Interviewer: The target is a DUF2470 domain-containing protein from a Gammaproteobacteria bacterium, possibly a single domain of it.

Its sequence is: MKKLSEDDKDGIIEHMNSDHPDAVLLYLRHYAKLPLSESGVIVDVEENEIKVKATIRNKNSGELKNAMVVIPLIRRVETIKEAEHVMVEMFLAAKKALEV

The starting binder is an antibody Fv: VH: QVQLVQSGAEVKKPGASVKVSCKASGYTSTNRNLSWVRQAPGQGIEWMGWINLKNGDTNYAQKVQGRVTMTTDRSTSTAYMDLRSLRSDDTAVYYCARKVRVYDEGDRELIRKFVWGQGTTVTVSS VL: DVVMTQSPLSLPVTLGQPASISCRSSQSLLGSFSRWLFNWFQQRPGQSPRRLIYKVSNRDSGVPDRFSGSGSGTDFTLKISRVEAEDVGFYYCMQAPQGIWTFGGGTKVEIK

Backbone model:
């Protein structure tokens, strides 16, 4: 039965956090509708969602606070290859939507 | 520091069973899988399966499916691998192994290590 | 099923010489995420294996810089820039597709 293994999840988390922190930020701003997000770190990956520890600026005080944010994937993924395709698709869509 | 300490060597006859233990010491709070492999004399390394230390889910290699049972006891931080209906070609050194990750307060990964037990020799002979 | 093929099977080396070990995977590791599935292990005589390299080219903690890894797709290489006496032993590549650990057949490094 196909599902993300622990090794698959490690690969997704480490790659995204080290090499694509910009994509993680766009997921927060676009899919989680958190435009004041400053950064994010993926802490967990499941077949239908990712969990992100976000750093968000308060609009009134300007203070930065951390929050745990769940971001649904646009499709369920069961392999590391499927996860890559979906997360690239989500990144490109977020870039287009946010005009960056 | 995390160490994996395995039970002692076993000598068995064909048809018997063996149960190897693997006790974690040091940092033990984890949801990571623990894997079992074996290495026959003069041979390479063969994966046998893994057990999820948090929920007990298992995944067994096809070659040993039906003869192996992996379990965990969270109260003692010990995993077990039980191999039944032993054959002479089950003679090997059996290892437990797992990944260890250490995080800071911000949930950032500081250290990534791959830890192996010292090995348990199982000899199956008539 | 993934097959990992190592060459050479035996590698006698003079102390101080470089050594090179190849691993070919029957399944391509084309995606950026998939590189995290590829590892190299060392097993010294009488000892448990230890990981040398993860993510194709990253050294694990405490691994000397004379060890380096490279490769992409199906072809991967472990290099030892100057072999030392303590480097004697077996070397294994490993890929973890879908959480199944698949090891190469091993390469024995020994001093001439």
């Amino acid at each position: 039965m196909k599902k993300l293994s622990e090794d698959d999840k490690d690969g997704i988390i480490e790659h995204m956090n080290s090499d694509h922190p910009d994509a993680v930020l766009l997921y927060l701003r676009h899919y989680a509708k958190l435009p004041l997000s400053e950064s994010g770190v993926i802490v967990d990956v499941e077949e239908n969602e990712i969990k992100v520890k976000a750093t968000i600026r308060n609009k009134n005080s300007g203070e930065l606070k951390n929050a745990m944010v769940v971001i649904p994937l646009i499709r369920r993924v069961e392999t590391i290859k499927e996860a890559e395709h979906v997360m690239v698709e989500m990144f490109l869509a977020a870039k287009k939507a946010l005009e960056v | 520091q995390v160490q994996l300490v395995q039970s002692g060597a076993e000598v068995k006859k064909p048809g018997a069973s063996v149960k190897v233990s693997c006790k974690a010491s040091g940092y033990t709070s984890t949801n990571r899988n623990l894997s079992w492999v074996r290495q026959a004399p003069g041979q390479g390394i063969e994966w046998m399966g893994w057990i999820n230390l948090k929920n007990g889910d298992t995944n067994y290699a096809q070659k040993v499916q039906g003869r192996v049972t992996m379990t965990t006891d969270r109260s003692t931080s010990t995993a077990y691998m039980d191999l039944r209906s032993l054959r002479s070609d089950d003679t090997a050194v059996y290892y437990c192994a797992r990944k260890v990750r250490v995080y800071d307060e911000g949930d950032r990964e500081l250290i990534r290590k791959f830890v192996w037990g010292q090995g348990t020799t199982v000899t199956v002979s008539s | 099923d993934v097959v990992m093929t190592q060459s050479p099977l035996s590698l006698p080396v003079t102390l101080g010489q470089p050594a090179s070990i190849s691993c070919r995977s029957s399944q391509s590791l084309l995606g950026s995420f998939s590189r995290w599935l590829f590892n190299w292990f060392q097993q010294r005589p009488g000892q448990s294996p230890r990981r040398l390299i993860y993510k194709v080219s990253n050294r694990d903690s405490g691994v000397p810089d004379r060890f380096s890894g490279s490769g992409s797709g199906t072809d991967f290489t472990l290099k030892i820039s100057r072999v030392e006496a303590e480097d004697v032993g077996f070397y294994y590549c490993m890929q973890a597709p879908q959480g199944i650990w698949t090891f190469g057949g091993g390469t024995k490094v020994e001093i001439k």

Where does the antibody sit?

Designer: On a largely helical, acidic surface, where E6, D7, D10, E14 and E84 lie alongside nonpolar residues such as I12 and I80. Target residues have no prefix, while H: and L: mark the antibody's heavy and light chains, each numbered sequentially. All structures and binding outcomes here are computed predictions, with nothing measured experimentally.

Interviewer: The first round pairs L:W36H with L:L37A in CDR-L1. What happens?

Designer: Computed binding goes down. In the starting design, L:W36 rests against G11, E14 and H15, and L:L37 against D7 and I80. Both replacements offer less nonpolar surface, which may matter, but the variant has no reliable pose to inspect. The start remains the incumbent, the best design so far and the basis for the next round.

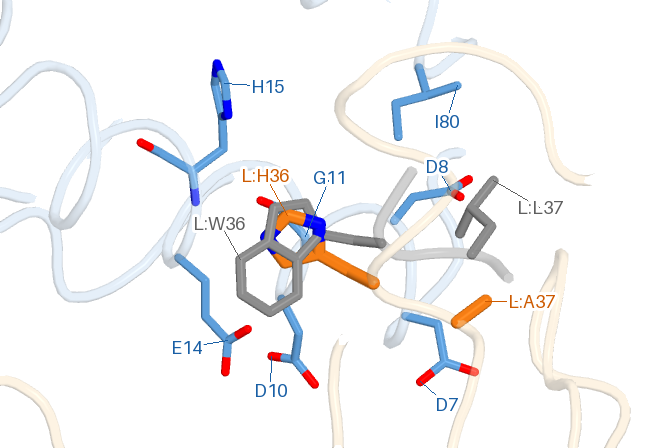
L:W36H and L:L37A are shown near D7, G11, E14, H15 and I80, with old side chains gray, new ones orange and target residues blue. Each close-up shows one of several predicted models, with close polar atoms joined by dashes; the text counts only contacts that most of the models share.

Interviewer: What about H:D107W with L:W36R?

Designer: The pair is predicted to diminish binding. Tryptophan cannot keep the salt bridge from H:D107 in CDR-H3 to K53, and arginine replaces a broad ring with a flexible, charged chain. Where either settles is uncertain.

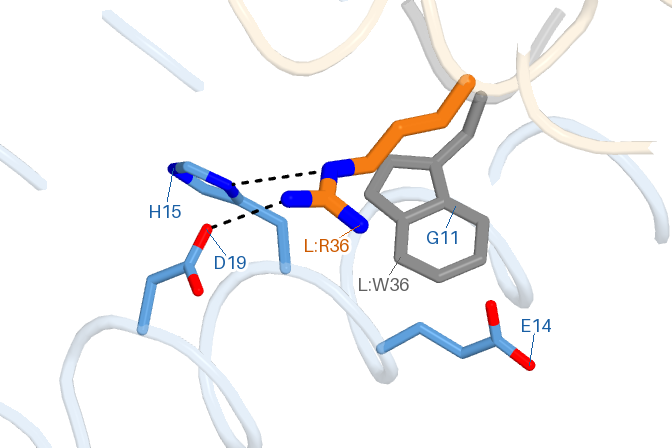
L:W36R appears beside G11, E14, H15 and D19.

Interviewer: And L:W36R with H:R101Y?

Designer: That is inferior by the score. H:R101 gives up the charge that pairs with D10, and no dependable pose emerges. Every replacement of L:W36 accompanies a decline, suggesting that its ring is useful, though it never changes alone.

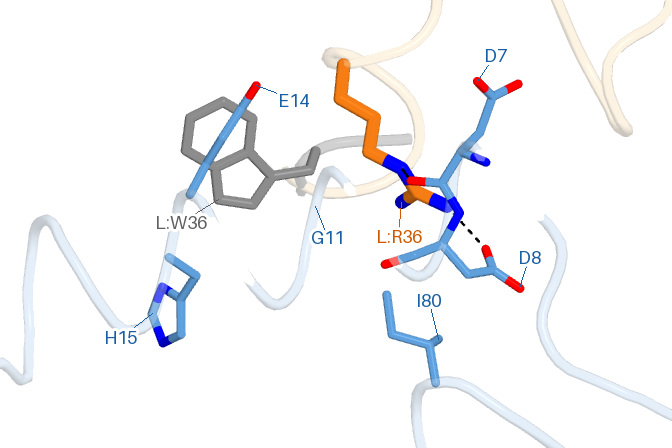
L:W36R is shown among D7, G11, E14, H15 and I80.

Interviewer: How do H:K99W and L:L37V fare?

Designer: The modelled interaction gets weaker. H:K99 in CDR-H3 bridges to both D7 and D10, which a neutral ring cannot do, and valine has less reach than leucine toward I80. Either loss could contribute, but the new placement is unresolved.

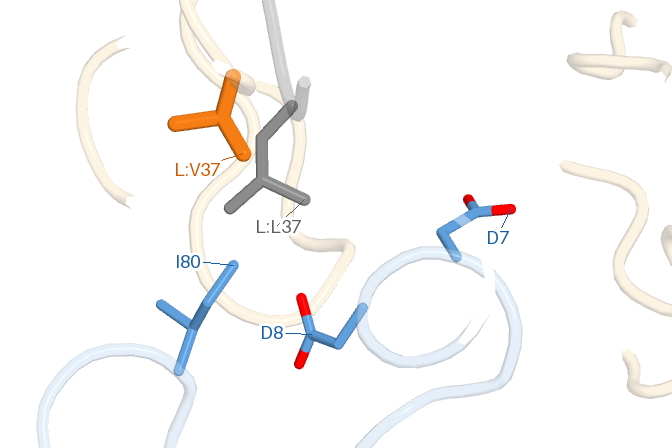
L:L37V is drawn with D7, D8 and I80.

Interviewer: What comes of H:N33Y, H:G106H and L:S32D?

Designer: They are predicted to be deleterious. Originally, H:N33 has a backbone hydrogen bond with E6, L:S32 has one with E84 while touching H15, and H:G106 makes no lasting contact. Aspartate near E84 might be repelled, although the pose is too uncertain to tell.

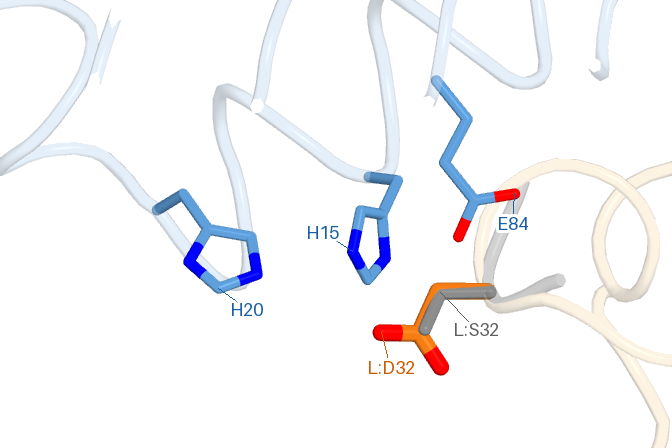
L:S32D appears with H15, H20 and E84.

Interviewer: Suppose the light chain takes L:F33L, L:W36R and L:G99Y.

Designer: Computed binding drops sharply. L:F33 nestles among I12, H15, M16, I80, A83, E84 and M87, and L:G99 in CDR-L3 forms a backbone hydrogen bond with S5. Removing both CDR-L1 rings while enlarging that glycine plausibly disturbs several supports together. The variant cannot be placed with confidence.

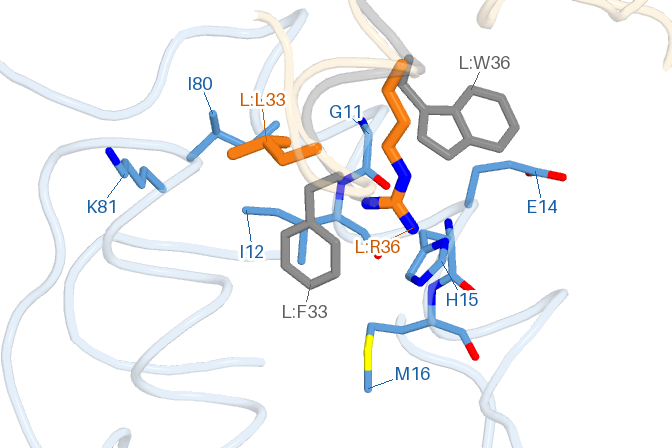
L:F33L and L:W36R are shown near I12, E14, H15 and I80, with the variant laid onto the earlier design's pose.

Interviewer: And isoleucine at two of those positions, L:F33I and L:G99I?

Designer: This variant is inferior by the score, with no trustworthy pose. Isoleucine is hydrophobic, but its branched shape may not substitute for a flat ring, and it allows fewer backbone conformations than the glycine beside S5.

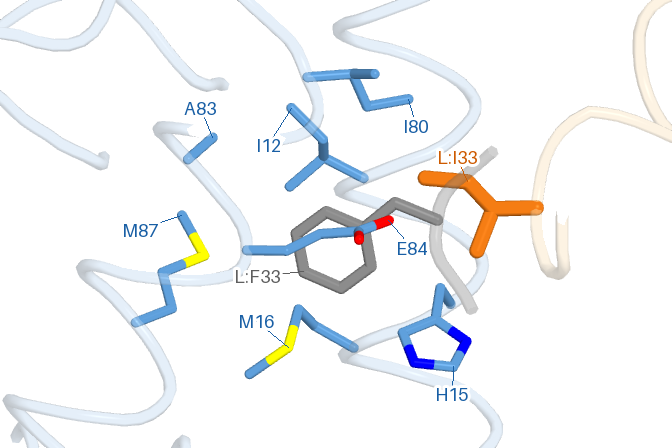
L:F33I is drawn among I12, H15, M16, I80 and M87.

Interviewer: What do H:K99T, L:S32G and L:G99M do?

Designer: They are predicted to diminish binding. Threonine cannot form the lysine's salt bridges to D7 and D10, while the light-chain mutations alter residues with backbone bonds to E84 and S5. Lost charge is a reasonable suspect, but the new contacts are unknown.

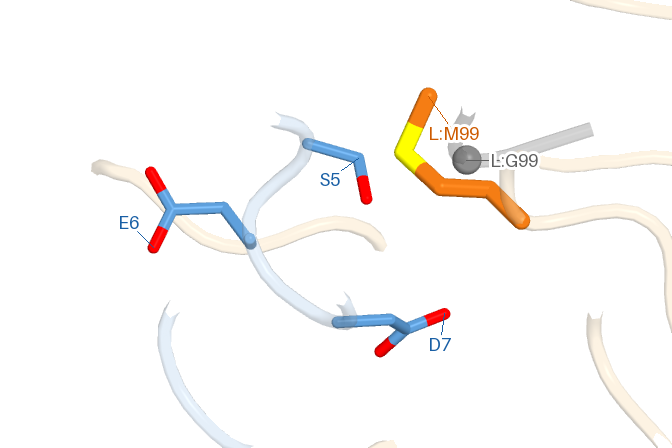
L:G99M appears beside S5, E6 and D7.

Interviewer: How about H:R32L, H:G106L and L:G99F?

Designer: The modelled interaction weakens, and the pose is again doubtful. H:R32 in CDR-H1 forms salt bridges with E6 and D10, which leucine cannot replace. Both glycines also gain bulk, so the cause could equally involve loop shape.

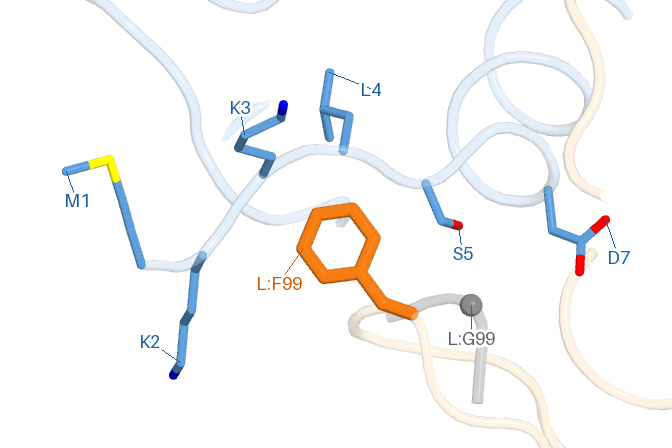
L:G99F is shown with target residues M1 through S5 and D7.

Interviewer: What follows from H:R32G, L:F33L and L:A96G?

Designer: Computed binding falls, so the start is still the incumbent. These mutations remove the charge facing E6 and D10, the ring beside I80 and the methyl group near D7. There may simply be less to hold the target, though no firm pose confirms it.

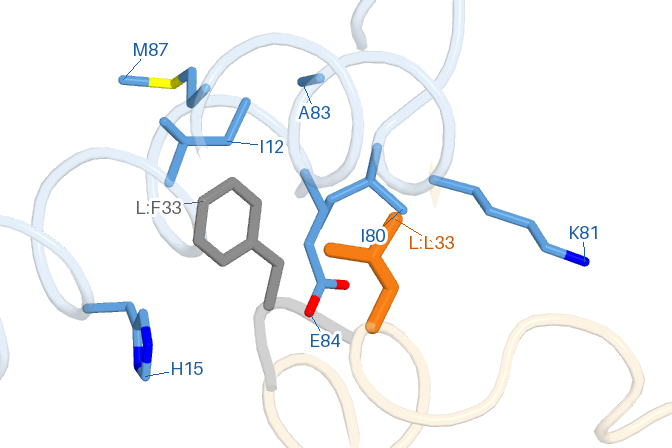
L:F33L appears near I12, H15, I80 and M87, with the variant superimposed on the earlier design's pose.

Interviewer: What about H:R112F with L:S34V?

Designer: The pair is predicted to boost binding greatly and becomes the incumbent. H:R112 in CDR-H3 has a salt bridge to E14, whereas phenylalanine lies against D10, I13 and E14. Even acidic residues have carbon atoms that a ring can cover, and I13 adds a hydrophobic partner. Elsewhere, H:R101 gains a salt bridge to D44 and a hydrogen bond to the V43 backbone. L:V34 only grazes I80, as the serine does, so phenylalanine seems the likelier contributor, although the pair does not separate them.

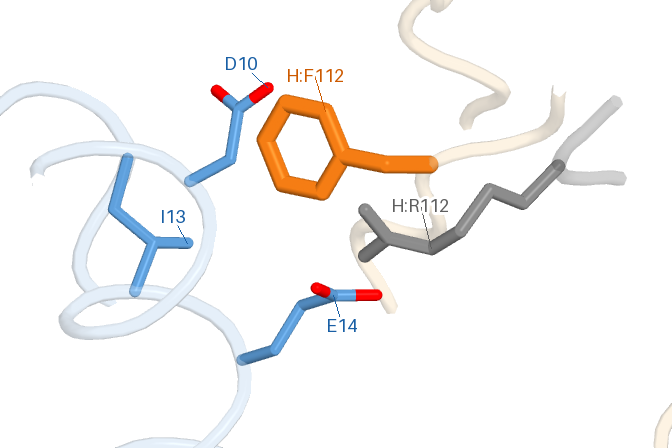
H:R112F is drawn with D10, I13 and E14.

Interviewer: From there, what do H:N33I, L:S32D and L:F33Y give?

Designer: A design that is inferior by the score. H:I33 still touches E6 but lacks the backbone bond, L:D32 lets go of H15 and E84, and L:Y33 meets only I80 and K81 in place of the phenylalanine's broad patch. H:R32 also loses D10, and L:W36 loses E14. New contacts from H:N31 to D10 and from H:R101 to E6 and I13 apparently do not compensate.

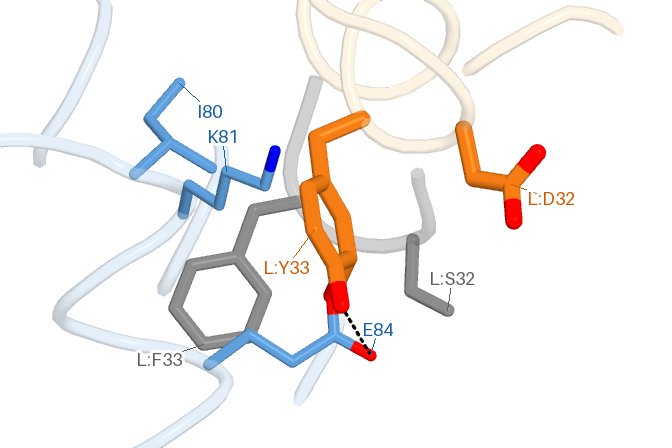
L:F33Y and L:S32D appear near I80, K81 and E84, with the old binder laid onto the new pose.

Interviewer: And H:F112R together with L:W101S?

Designer: That is predicted to be strongly deleterious, leaving no convincing pose. It removes both the ring against I13 and the CDR-L3 tryptophan that hydrogen-bonds to D7. This fits a role for H:F112, but the tryptophan's loss may matter too.

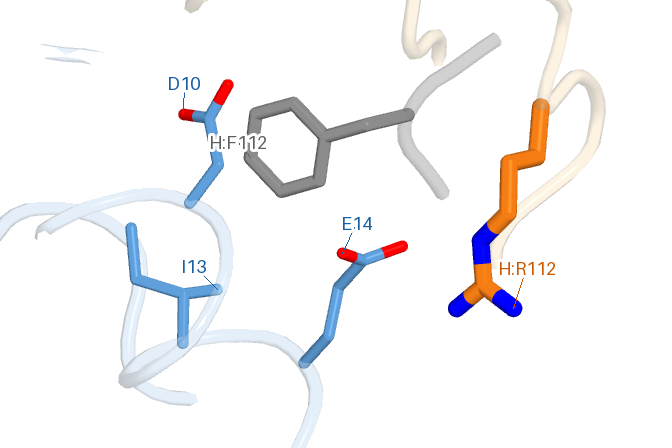
H:F112R is shown beside D10, I13 and E14, with the variant overlaid on the earlier design's pose.

Interviewer: What is the result of H:R32S, H:R101L and L:K55D?

Designer: The modelled interaction gets much weaker. In the incumbent, H:R32 pairs with E6 and D10, H:R101 with D44, and L:K55 in CDR-L2 with D19. The new arrangement is uncertain, but removing or reversing positive charges probably suits this acidic surface poorly.

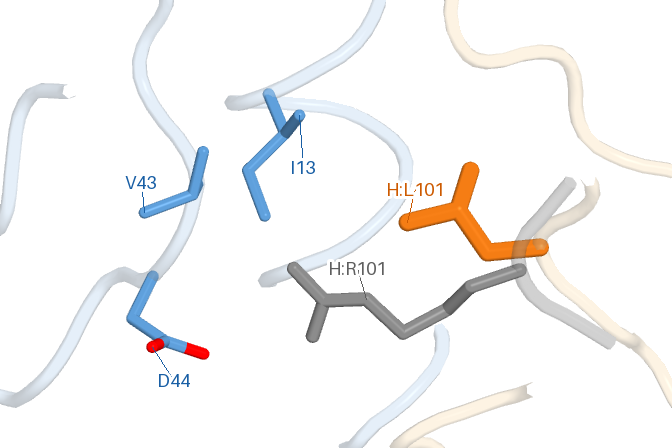
H:R101L appears with I13, V43 and D44, with the variant placed onto the earlier design's pose.

Interviewer: How do H:R101I, H:L110F and L:L30M compare?

Designer: They are far inferior by the score. H:I101 has no stable contact, losing the arginine's links to D44 and the V43 backbone. H:L110 touches I13 and V43, while its replacement keeps only V43. L:M30 merely brushes K81 from a previously uninvolved position. The CDR-H3 losses seem the likeliest explanation.

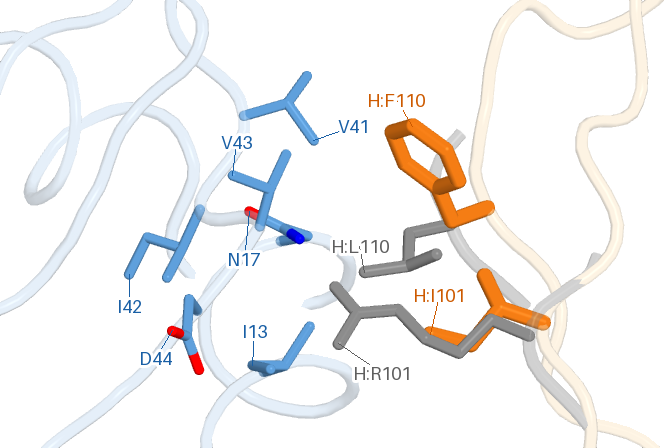
H:L110F and H:R101I are drawn with I13, N17, V41, V43 and D44.

Interviewer: What happens with H:R32K, L:G31K and L:F33Y?

Designer: Computed binding goes up, making this the incumbent. Where arginine bridges to E6 and D10, H:K32 bridges to E6, D44 and E46 and adds a backbone bond with E6, despite the like charge of K9 nearby. H:T30 now touches D44 and bonds to the V43 backbone, a bond H:R101 gives up, and H:N31 leans on E6.

Meanwhile, CDR-L1 loses contact. L:Y33 keeps only I80, L:K31 lacks the glycine's faint touch on E84, and L:S32 leaves H15 and E84. The heavy-chain gains may outweigh this, but no single mutation can take the credit.

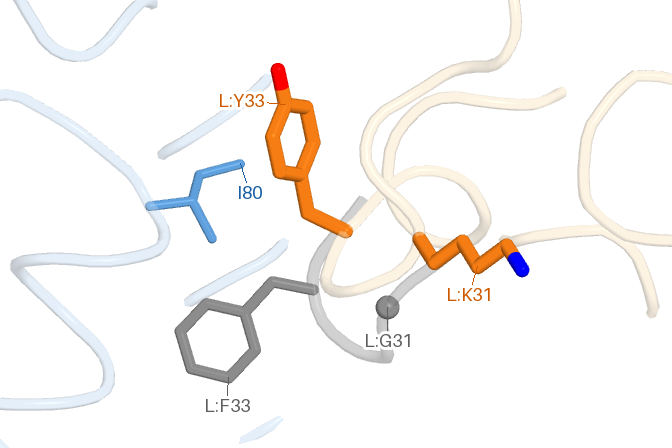
L:F33Y and L:G31K are shown with I80, with the old binder superimposed on the new pose.

Interviewer: And L:S32H with L:A96Y?

Designer: They are predicted to diminish binding. Histidine skims E84 just as serine does, and tyrosine keeps the alanine's contact with D7, so the local contacts do not explain it. Farther away, H:Y103 gains contact with V43 while L:K55 loses a salt bridge to E14, which may contribute.

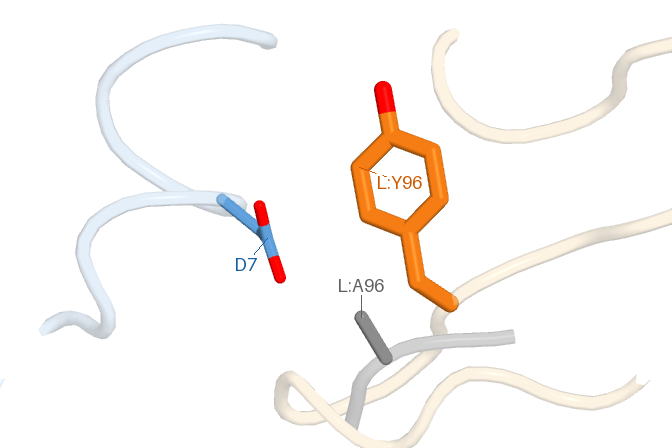
L:A96Y appears beside D7.

Interviewer: What about H:K32Y and H:F112E?

Designer: Computed binding goes down steeply. Tyrosine keeps the backbone bond and rests on E6, but the salt bridges to E6, D44 and E46 disappear. H:E112 disengages from D10, I13 and E14, plausibly through charge repulsion. H:T30 also loses its V43 bond, and H:R101 its links to E6. New contacts from H:N52 to E6, H:K54 to E46 and H:D57 to K3 seem insufficient to make up for that.

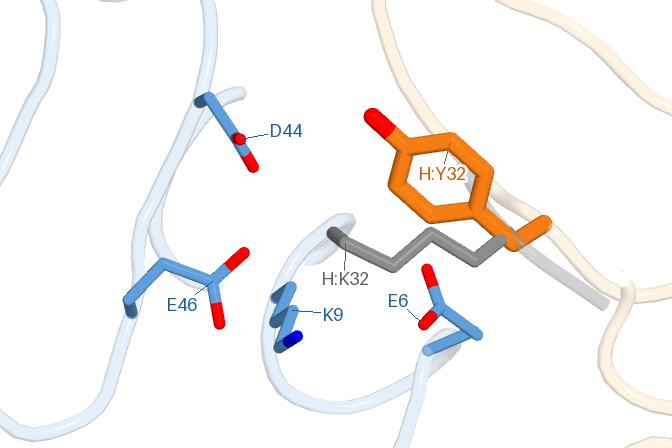
H:K32Y is drawn among E6, K9, D44 and E46.

Interviewer: Which design comes out best overall?

Designer: The one carrying H:R112F and L:S34V, followed by H:R32K, L:G31K and L:F33Y. It is far superior to the start by the score, and its interface is confidently predicted.

Its sequence is: VH: QVQLVQSGAEVKKPGASVKVSCKASGYTSTNKNLSWVRQAPGQGIEWMGWINLKNGDTNYAQKVQGRVTMTTDRSTSTAYMDLRSLRSDDTAVYYCARKVRVYDEGDRELIFKFVWGQGTTVTVSS VL: DVVMTQSPLSLPVTLGQPASISCRSSQSLLKSYVRWLFNWFQQRPGQSPRRLIYKVSNRDSGVPDRFSGSGSGTDFTLKISRVEAEDVGFYYCMQAPQGIWTFGGGTKVEIK

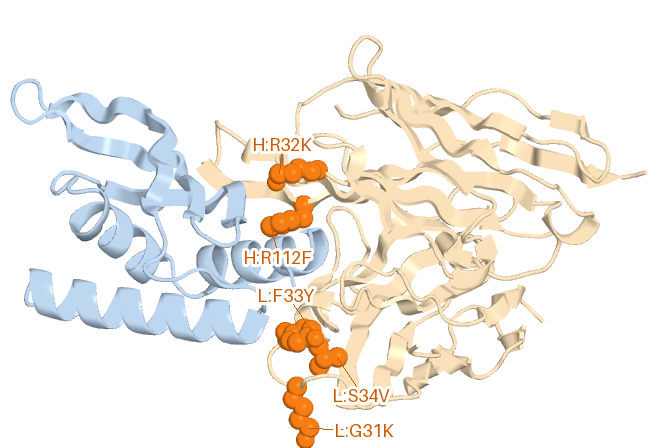
The whole final complex shows the target in pale blue and the binder in pale orange, with side chains that differ from the start as orange spheres.

Interviewer: So what does this target want from a binder?

Designer: The predictions favor positive side chains facing its acids: H:K32 at E6, D44 and E46, H:K99 at D7 and D10, H:R101 at E6, D10 and D44, and L:K55 at E14. They also favor nonpolar packing from CDR-H3, with H:F112 over D10, I13 and E14, H:L110 on V43, and H:Y103 on V41 and K53. The light chain adds the rings of L:Y33 and L:W36 at I80, while L:L37, L:A96 and L:W101 surround D7.

They disfavor stripping the positive charges just named, putting acids at H:112 or L:32, and replacing the contacting tryptophans or enlarging L:G99. Because the mutations come in groups, each of these preferences remains an inference.